# Fitting an antibody to a polyhydroxyalkanoic acid system protein

This site poses two chemical problems at once. Leucine, phenylalanine and proline side chains form a greasy patch, and beside it lie lysines, a serine and an asparagine. A binder has to cover the nonpolar surface while offering the polar groups something in exchange for the water they lose.

The target was a polyhydroxyalkanoic acid system protein from Bradymonadales, and the binder was an antibody Fv. All structures and binding outcomes here were computed, not measured.

Target sequence: MSDISIKRPHGMNTEEAKAKVHGIVADIEGEFPSLVNNISWNDDKSHAKVKGKGFTGQFQVTDSDVMIDIDLSLFARPFKGKVEERIVSRMSEYFG

Starting Fv: VH: QITLKESGPTLVKPTQTLTLTCTVSGFSLTDTLIHWIRQPPGKALEWLGVIYNPRFKFYNAAFMSRLTITKDNSKNQVVLTMNNMDPVDTATYYCARLRLEYLILDYWGQGTLVTVSS VL: DIQMTQSPSSLSASVGDRVTITCKASQDIEDNLAWYQQKPGKAPKLLIYDATKRFTGVPDRFSGSGYGTDFTFTISSLQPEDIATYFCQQDGKAPPTFGQGTKLEIK

Predicted starting complex, target first:
Amino acid sequence: MSDISIKRPHGMNTEEAKAKVHGIVADIEGEFPSLVNNISWNDDKSHAKVKGKGFTGQFQVTDSDVMIDIDLSLFARPFKGKVEERIVSRMSEYFG
Amino acid sequence: QITLKESGPTLVKPTQTLTLTCTVSGFSLTDTLIHWIRQPPGKALEWLGVIYNPRFKFYNAAFMSRLTITKDNSKNQVVLTMNNMDPVDTATYYCARLRLEYLILDYWGQGTLVTVSS
Amino acid sequence: DIQMTQSPSSLSASVGDRVTITCKASQDIEDNLAWYQQKPGKAPKLLIYDATKRFTGVPDRFSGSGYGTDFTFTISSLQPEDIATYFCQQDGKAPPTFGQGTKLEIK
Repeated sequence: MSDISIKRPHGMNTEEAKAKVHGIVADIEGEFPSLVNNISWNDDKSHAKVKGKGFTGQFQVTDSDVMIDIDLSLFARPFKGKVEERIVSRMSEYFG
Repeated sequence: QITLKESGPTLVKPTQTLTLTCTVSGFSLTDTLIHWIRQPPGKALEWLGVIYNPRFKFYNAAFMSRLTITKDNSKNQVVLTMNNMDPVDTATYYCARLRLEYLILDYWGQGTLVTVSS
Repeated sequence: DIQMTQSPSSLSASVGDRVTITCKASQDIEDNLAWYQQKPGKAPKLLIYDATKRFTGVPDRFSGSGYGTDFTFTISSLQPEDIATYFCQQDGKAPPTFGQGTKLEIK
């Protein structure tokens, strides 16, 4: 379904995990400012919808897991490996 | 300095095959998509196709039976081949790049006019 | 294919005037629209991408707006060097398609 789908246990309380996901989303926006157009958070900040040039993404935090799903446009799909590698790298920096 | 330059014949006879070369400098072809676009005189631009690598290339359906696009990263070149040229194919042909950071056609060559006539 | 209808086809204005050009897409393309400037014999130059974002080095007088199907390109105060043809391009759906262009002249 999604071009990139990552699910990872976070091993911490939910508010701490949310703070780390907020950091990851902010870092991605800062790294790719020409690509990220809109970030929309739900009320309790457990779910972000990210829309950008060539992609849509969802970042979710549950009591146990962080989940990331990204769909890429036709012209962005050749870069799937780079996008996935960058997200995994950011996940490792924040969650170990 | 980022440059793209189209080169090849400026006059082609009907039924002949056109071969154009896009030579680039100032950036790596490896991580870019190269598009070919043409503009017939007095008409809108028409997208022809795109290449990233041999496994990722797409052609406009209107031209796909006559098009081949190849890429040689070591030579910094992308080659357009278009078979069975017709006078309606007279146009200025451009190559342009697309990178992940923008996913837009940010730099274009200056174009080469190809006239197809007897 | 998505049809891009651009208007006007030509436009004559004085230095200092506000110039407005529109593009309409035949289908919803969200914000996936770019505006280009092209002078005779020259490569097209990207001005605006994602409907509203100014590309690097593009003067502040150039702007874009719109979302969905209706898009506007504006030059807030026309300069002599702005004589060119301007065209829009959608990249929301393959194949990318282009407007026919607007030829801008100085009175």

Binder residues carry H: for the heavy chain or L: for the light chain, and residues without a prefix belong to the target. Numbering is sequential along each chain and follows no antibody scheme. Each mutant was made from, and compared with, the best design so far, called the parent.

In the starting model, H:Leu33, H:His35, H:Trp47, H:Val50 and L:Pro96 surrounded Phe75. Aromatic residues of CDR-H2 covered Leu74, Pro78 and Phe79, while CDR-H3 reached from that patch to Ser34 and Leu35. Salt bridges joined H:Asp31 to Lys82, L:Glu30 to Lys51, and both L:Asp50 and L:Asp91 to Lys53.

## 1. H:Leu103→Phe

H:Leu103→Phe gave a large predicted loss. In the parent, this CDR-H3 leucine lay against Leu35, Lys53, Ala76 and Phe79, where the greasy patch met its polar border. The mutant could not be placed reliably on the target. Phenylalanine is also hydrophobic, so its larger, flatter shape was the likelier problem.

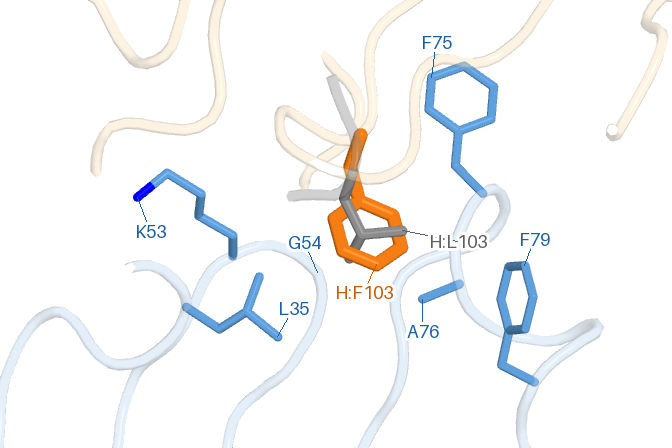
H:Leu103→Phe, with the old side chain in gray, the new one in orange, and target residues including Leu35, Lys53, Ala76 and Phe79 in blue. Only one of the repeated predictions is pictured each time, with dashes for its possible hydrogen bonds; the discussion ignores those that don't recur across predictions.

## 2. L:Pro96→Arg

The L:Pro96→Arg mutant was predicted to bind more weakly and was set aside. The CDR-L3 proline had formed part of the enclosure around Phe75, and no dependable model emerged with arginine. A long, charged side chain is plausibly a poor replacement for a compact nonpolar ring in such a place.

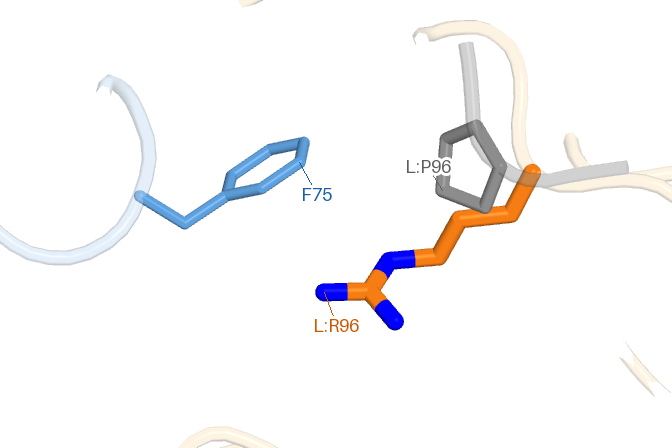
L:Pro96→Arg beside target Phe75.

## 3. H:Glu101→Ser

H:Glu101→Ser produced a large predicted gain, and this mutant became the parent. Both the old and new CDR-H3 residues hydrogen-bonded to Ser34 through their backbone. The differences lay elsewhere: the H:Leu103 backbone gained a hydrogen bond to Lys53, while L:Asp50 lost its salt bridge to Lys53 and gained a hydrogen bond to Asn37.

Removing a negative charge from an already acidic binding surface may have let these polar groups settle differently. The contact at the mutated position did not itself explain the gain.

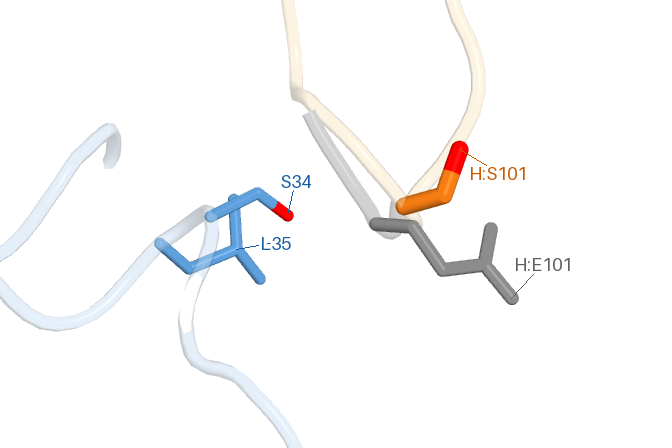
H:Glu101→Ser with target Ser34 and Leu35.

## 4. H:Val50→Ile

H:Val50→Ile was expected to hurt badly. The CDR-H2 valine had touched Phe75, and the mutant's binding geometry was uncertain. Isoleucine adds only a methylene group and keeps the branched, nonpolar character, which suggests that the pocket around Phe75 had little room to spare.

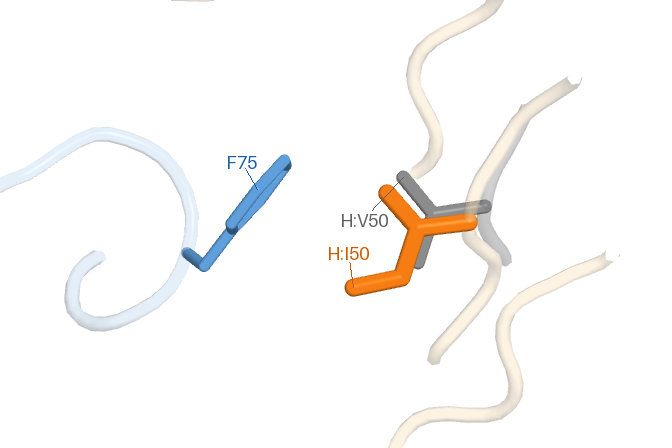
H:Val50→Ile laid onto the parent's pose, next to target Phe75.

## 5. H:Ser101→Leu

With H:Ser101→Leu came a predicted loss, so serine stayed. The backbone hydrogen bond to Ser34 survived, but the bonds from H:Leu103 to Lys53 and from L:Asp50 to Asn37 disappeared. Lys53 instead regained its salt bridge with L:Asp50 and formed a hydrogen bond with L:Asn32. Leucine found no packing partner on the target, so it may have added hydrophobic surface for no return.

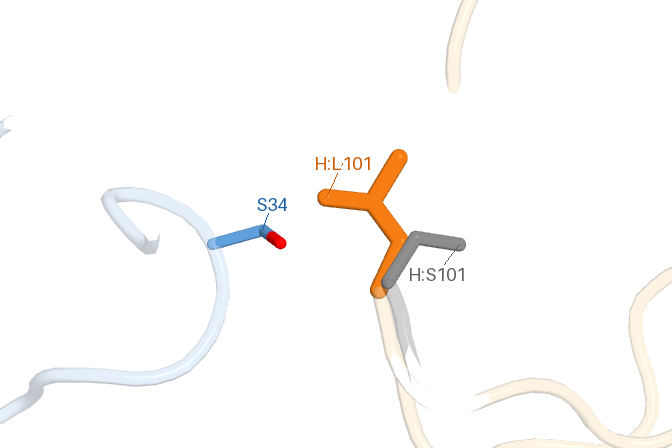
H:Ser101→Leu near target Ser34.

## 6. H:Tyr52→Ile

Much weaker binding was predicted for H:Tyr52→Ile. The CDR-H2 tyrosine had rested on Pro78, while the mutant gave no trustworthy arrangement to inspect. Aromatic faces stack well against proline rings, and a shorter, branched side chain probably could not supply the same broad surface.

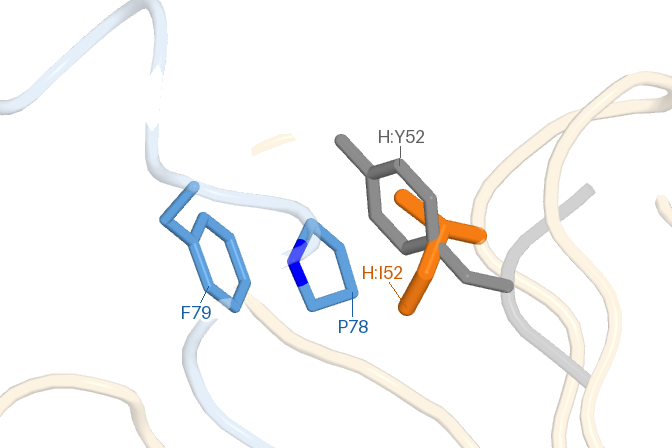
H:Tyr52→Ile with target Pro78 and Phe79.

## 7. H:Arg99→Leu

H:Arg99→Leu led to a steep predicted loss. This CDR-H3 arginine had only grazed Phe79, and the mutant complex was too uncertain to interpret, so direct contacts did not account for the result. One possibility is that the position influenced the shape of the loop carrying H:Leu100 and H:Leu103.

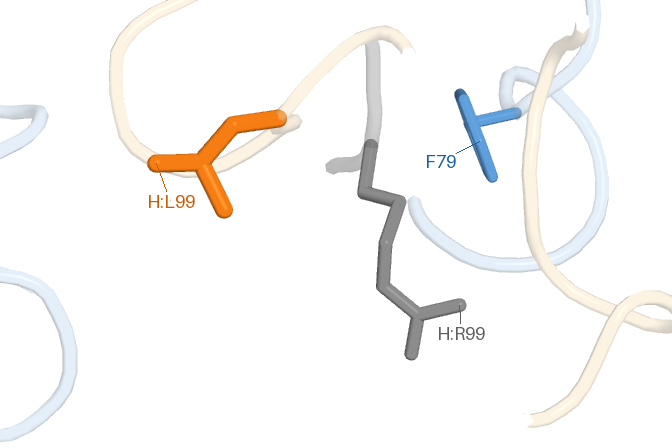
H:Arg99→Leu near target Phe79.

## 8. H:Ser101→Val

H:Ser101→Val was expected to hurt and was not kept. Valine retained the backbone hydrogen bond to Ser34, added a backbone-to-backbone bond with that residue, and touched Pro33. Lys53 again paired with L:Asn32 and L:Asp50.

Further along the loop, however, H:Tyr102 came away from Ser34, and H:Leu103 lost both its bond to Lys53 and its contact with Phe79. Valine's local additions seem to have come at its neighbors' expense.

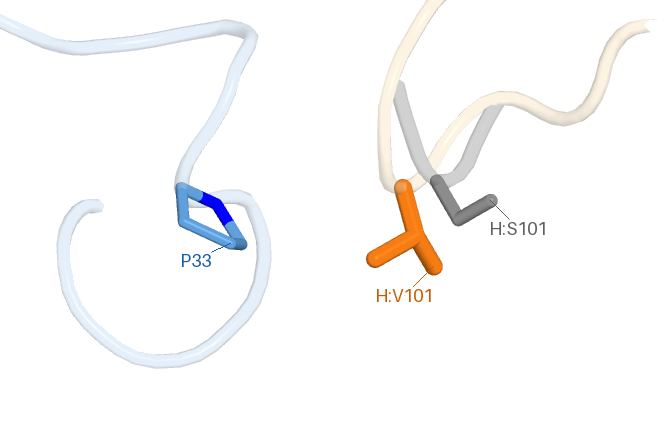
H:Ser101→Val beside target Pro33.

## 9. H:Arg99→Thr

The H:Arg99→Thr mutant was predicted to bind more tightly and took over as parent. Like arginine, threonine only brushed Phe79, and the backbone hydrogen bond from H:Leu103 to Lys53 was lost, leaving the gain unexplained by contacts. Since leucine and threonine both removed the positive charge, with opposite outcomes, the loop may have responded to side-chain shape or polarity.

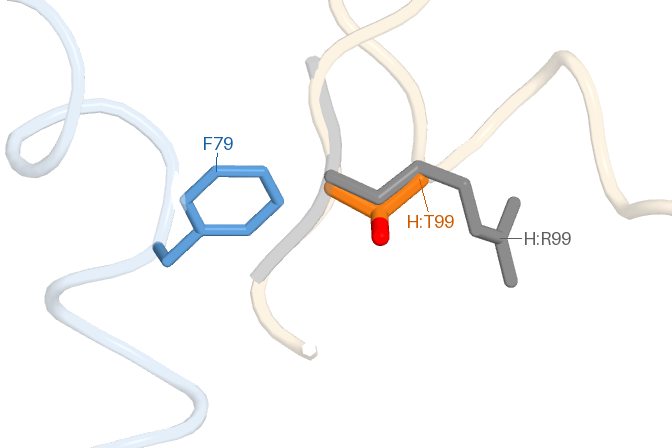
H:Arg99→Thr near target Phe79.

## 10. H:Leu103→Ile

H:Leu103→Ile left predicted binding about the same, and the parent kept leucine. Isoleucine still met Lys53, Ala76 and Phe79 but no longer reached Leu35. Nearby, H:Ile104 gained contact with Lys53, while H:Leu100 lost contact with Phe32. The site apparently accommodated an aliphatic side chain of equal volume through modest repacking.

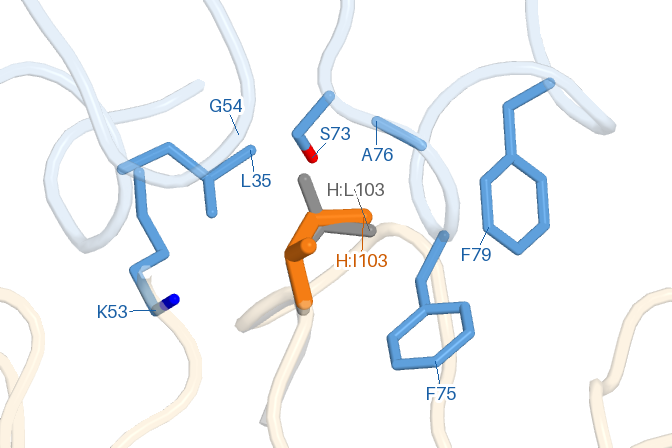
H:Leu103→Ile among target residues including Leu35, Lys53, Ala76 and Phe79.

## 11. H:Leu103→Gln

For H:Leu103→Gln, the predicted loss was large. Glutamine still touched Leu35, Lys53 and Ala76, and even hydrogen-bonded to the Ala76 backbone. Its contact with Phe79 was gone, though, and H:Phe56 separated from Leu74. Burying an amide strips away its water, and the new bond probably repaid neither that cost nor the lost nonpolar packing.

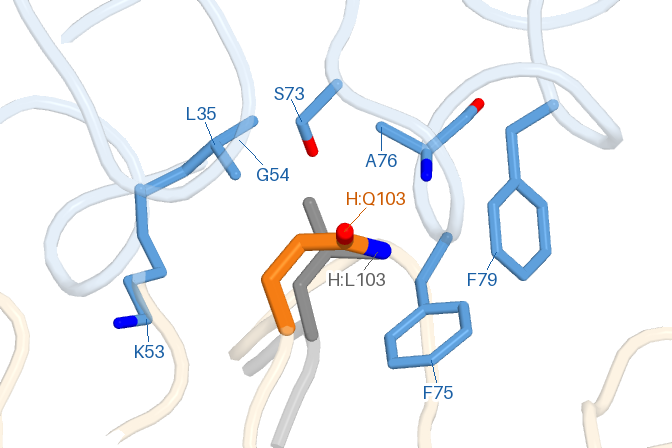
H:Leu103→Gln with target residues including Leu35, Lys53, Ala76 and Phe79.

## 12. H:Phe58→Val + L:Asp50→Arg

Together, H:Phe58→Val + L:Asp50→Arg were expected to help, and both were carried forward. In CDR-H2, the smaller valine preserved the contact with Leu74. In CDR-L2, arginine kept aspartate's hydrogen bond to Asn37 and its packing against Lys53, and also bonded to the Ser34 backbone. Elsewhere, H:Asp31 gained packing against Lys82, and L:Lys53 lost its hydrogen bond to Asn37.

Arginine's long reach and hydrogen-bond donors could suit this polar border, but neither mutation was tested alone, so the gain belonged to the pair.

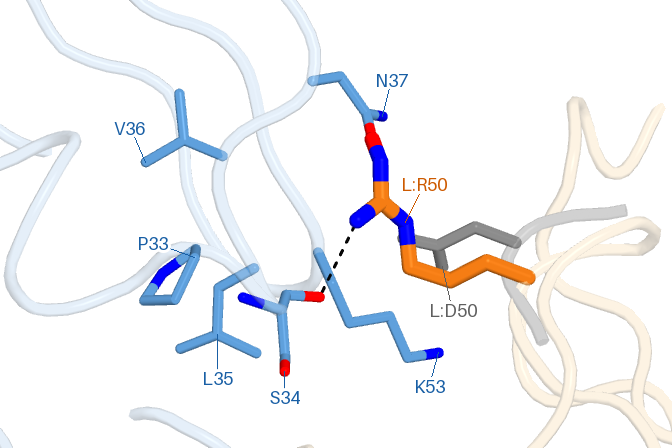
L:Asp50→Arg with target residues including Ser34, Asn37 and Lys53.

## 13. H:Ser101→Glu

H:Ser101→Glu made no appreciable difference to predicted binding, and serine was retained. In this parent, either side chain made only glancing contact with Ser34 and Leu35, although H:Leu100 gained contact with Lys82 in the mutant.

The same exchange, in the other direction, had mattered greatly in mutant 3. Perhaps replacing L:Asp50 with arginine had made an acid easier to accommodate, but H:Thr99 and H:Val58 had also arrived in between. A mutation's effect can depend on its background.

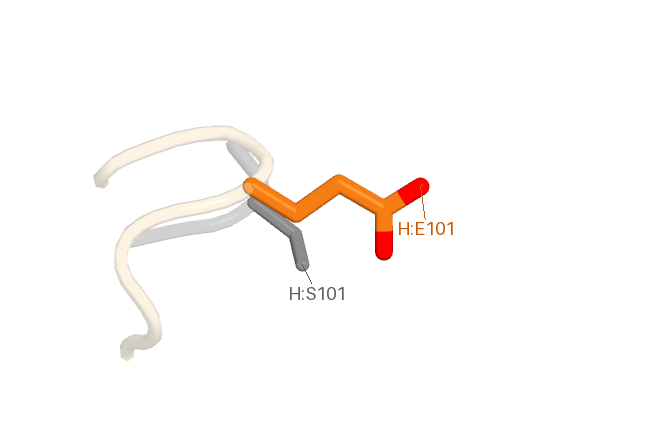
H:Ser101→Glu, with no target residue close enough to be drawn.

## 14. H:Tyr102→Phe + L:Pro96→Thr

The combination H:Tyr102→Phe + L:Pro96→Thr brought a predicted loss. Phenylalanine in CDR-H3 still lay against Ser34, whereas threonine lacked proline's contact with Phe75 and found no consistent replacement. A gap in the Phe75 pocket is a plausible cause, though the missing tyrosine hydroxyl could also have contributed.

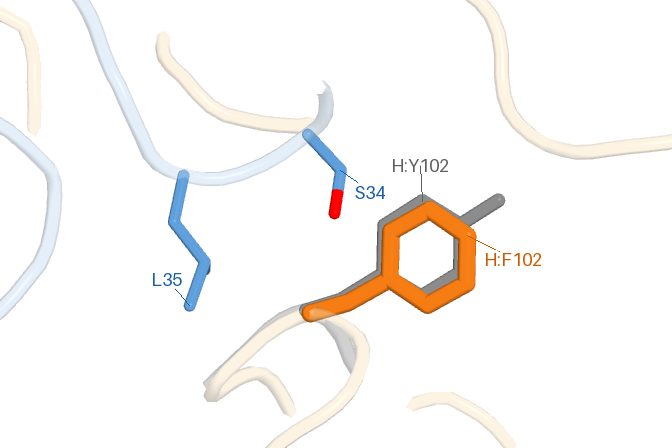
H:Tyr102→Phe with target Ser34 and Leu35.

## 15. H:Leu103→Asp

H:Leu103→Asp was predicted to weaken binding severely. No reliable complex was obtained to compare with leucine's packing on Leu35, Lys53, Ala76 and Phe79. Although an acid might pair with Lys53, aspartate is short and costly to dehydrate, and it probably suited the nonpolar neighbors poorly, as glutamine had.

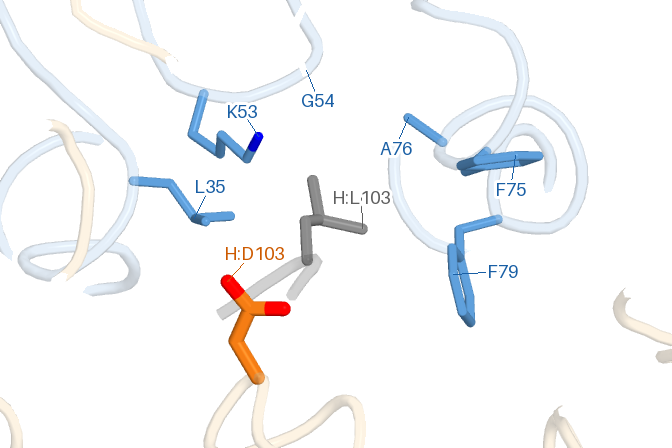
H:Leu103→Asp laid onto the parent's pose, among target residues including Leu35, Lys53, Ala76 and Phe79.

## 16. H:Ser101→Leu + L:Glu30→Asp

The H:Ser101→Leu + L:Glu30→Asp mutant was predicted to bind more weakly, and the parent stood. Leucine formed a backbone hydrogen bond to Ser34, which serine had only skimmed. In CDR-L1, aspartate lost glutamate's salt bridge to Lys51, presumably because it is a methylene shorter. Leucine had already given a predicted loss in an earlier parent, so either mutation, or both, could have been responsible.

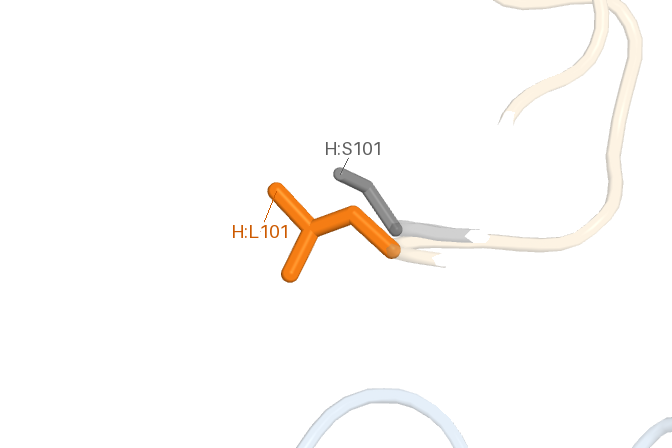
H:Ser101→Leu, with no target residue near enough to appear.

## What this target wants from a binder

The best design was mutant 12, which carried H:Phe58→Val + H:Arg99→Thr + H:Glu101→Ser + L:Asp50→Arg. It was predicted to bind far more tightly than the starting Fv, and its interface was modelled with confidence.

Final Fv: VH: QITLKESGPTLVKPTQTLTLTCTVSGFSLTDTLIHWIRQPPGKALEWLGVIYNPRFKVYNAAFMSRLTITKDNSKNQVVLTMNNMDPVDTATYYCARLTLSYLILDYWGQGTLVTVSS VL: DIQMTQSPSSLSASVGDRVTITCKASQDIEDNLAWYQQKPGKAPKLLIYRATKRFTGVPDRFSGSGYGTDFTFTISSLQPEDIATYFCQQDGKAPPTFGQGTKLEIK

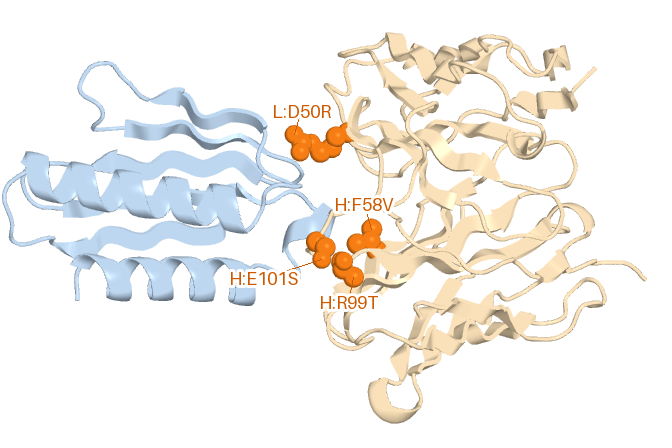
The whole final complex, with the target in pale blue, the binder in pale orange, and side chains that differ from the start as orange spheres.

The predictions favored a close-fitting pocket for Phe75, lined by H:Leu33, H:His35, H:Trp47, H:Val50, H:Leu98 and L:Pro96. Beside it, they favored an aromatic ring at H:Tyr52 against Pro78, and leucine or isoleucine at H:103 against Ala76 and Phe79. H:Phe56, H:Val58 and H:Leu100 completed the nonpolar cover.

Along the polar border, the best model paired H:Asp31, L:Glu30 and L:Asp91 with Lys82, Lys51 and Lys53, respectively. L:Arg50, tested only together with H:Val58, reached Ser34 and Asn37. Small polar residues were favored at H:99 and H:101 despite little direct contact, although glutamate at H:101 was tolerated in the final background.

The predictions argued against enlarging H:Val50, putting arginine at L:96, or trading H:Tyr52 for isoleucine. They also disfavored leucine at H:99, leucine or valine at H:101, and an aromatic, amide or acidic side chain at H:103.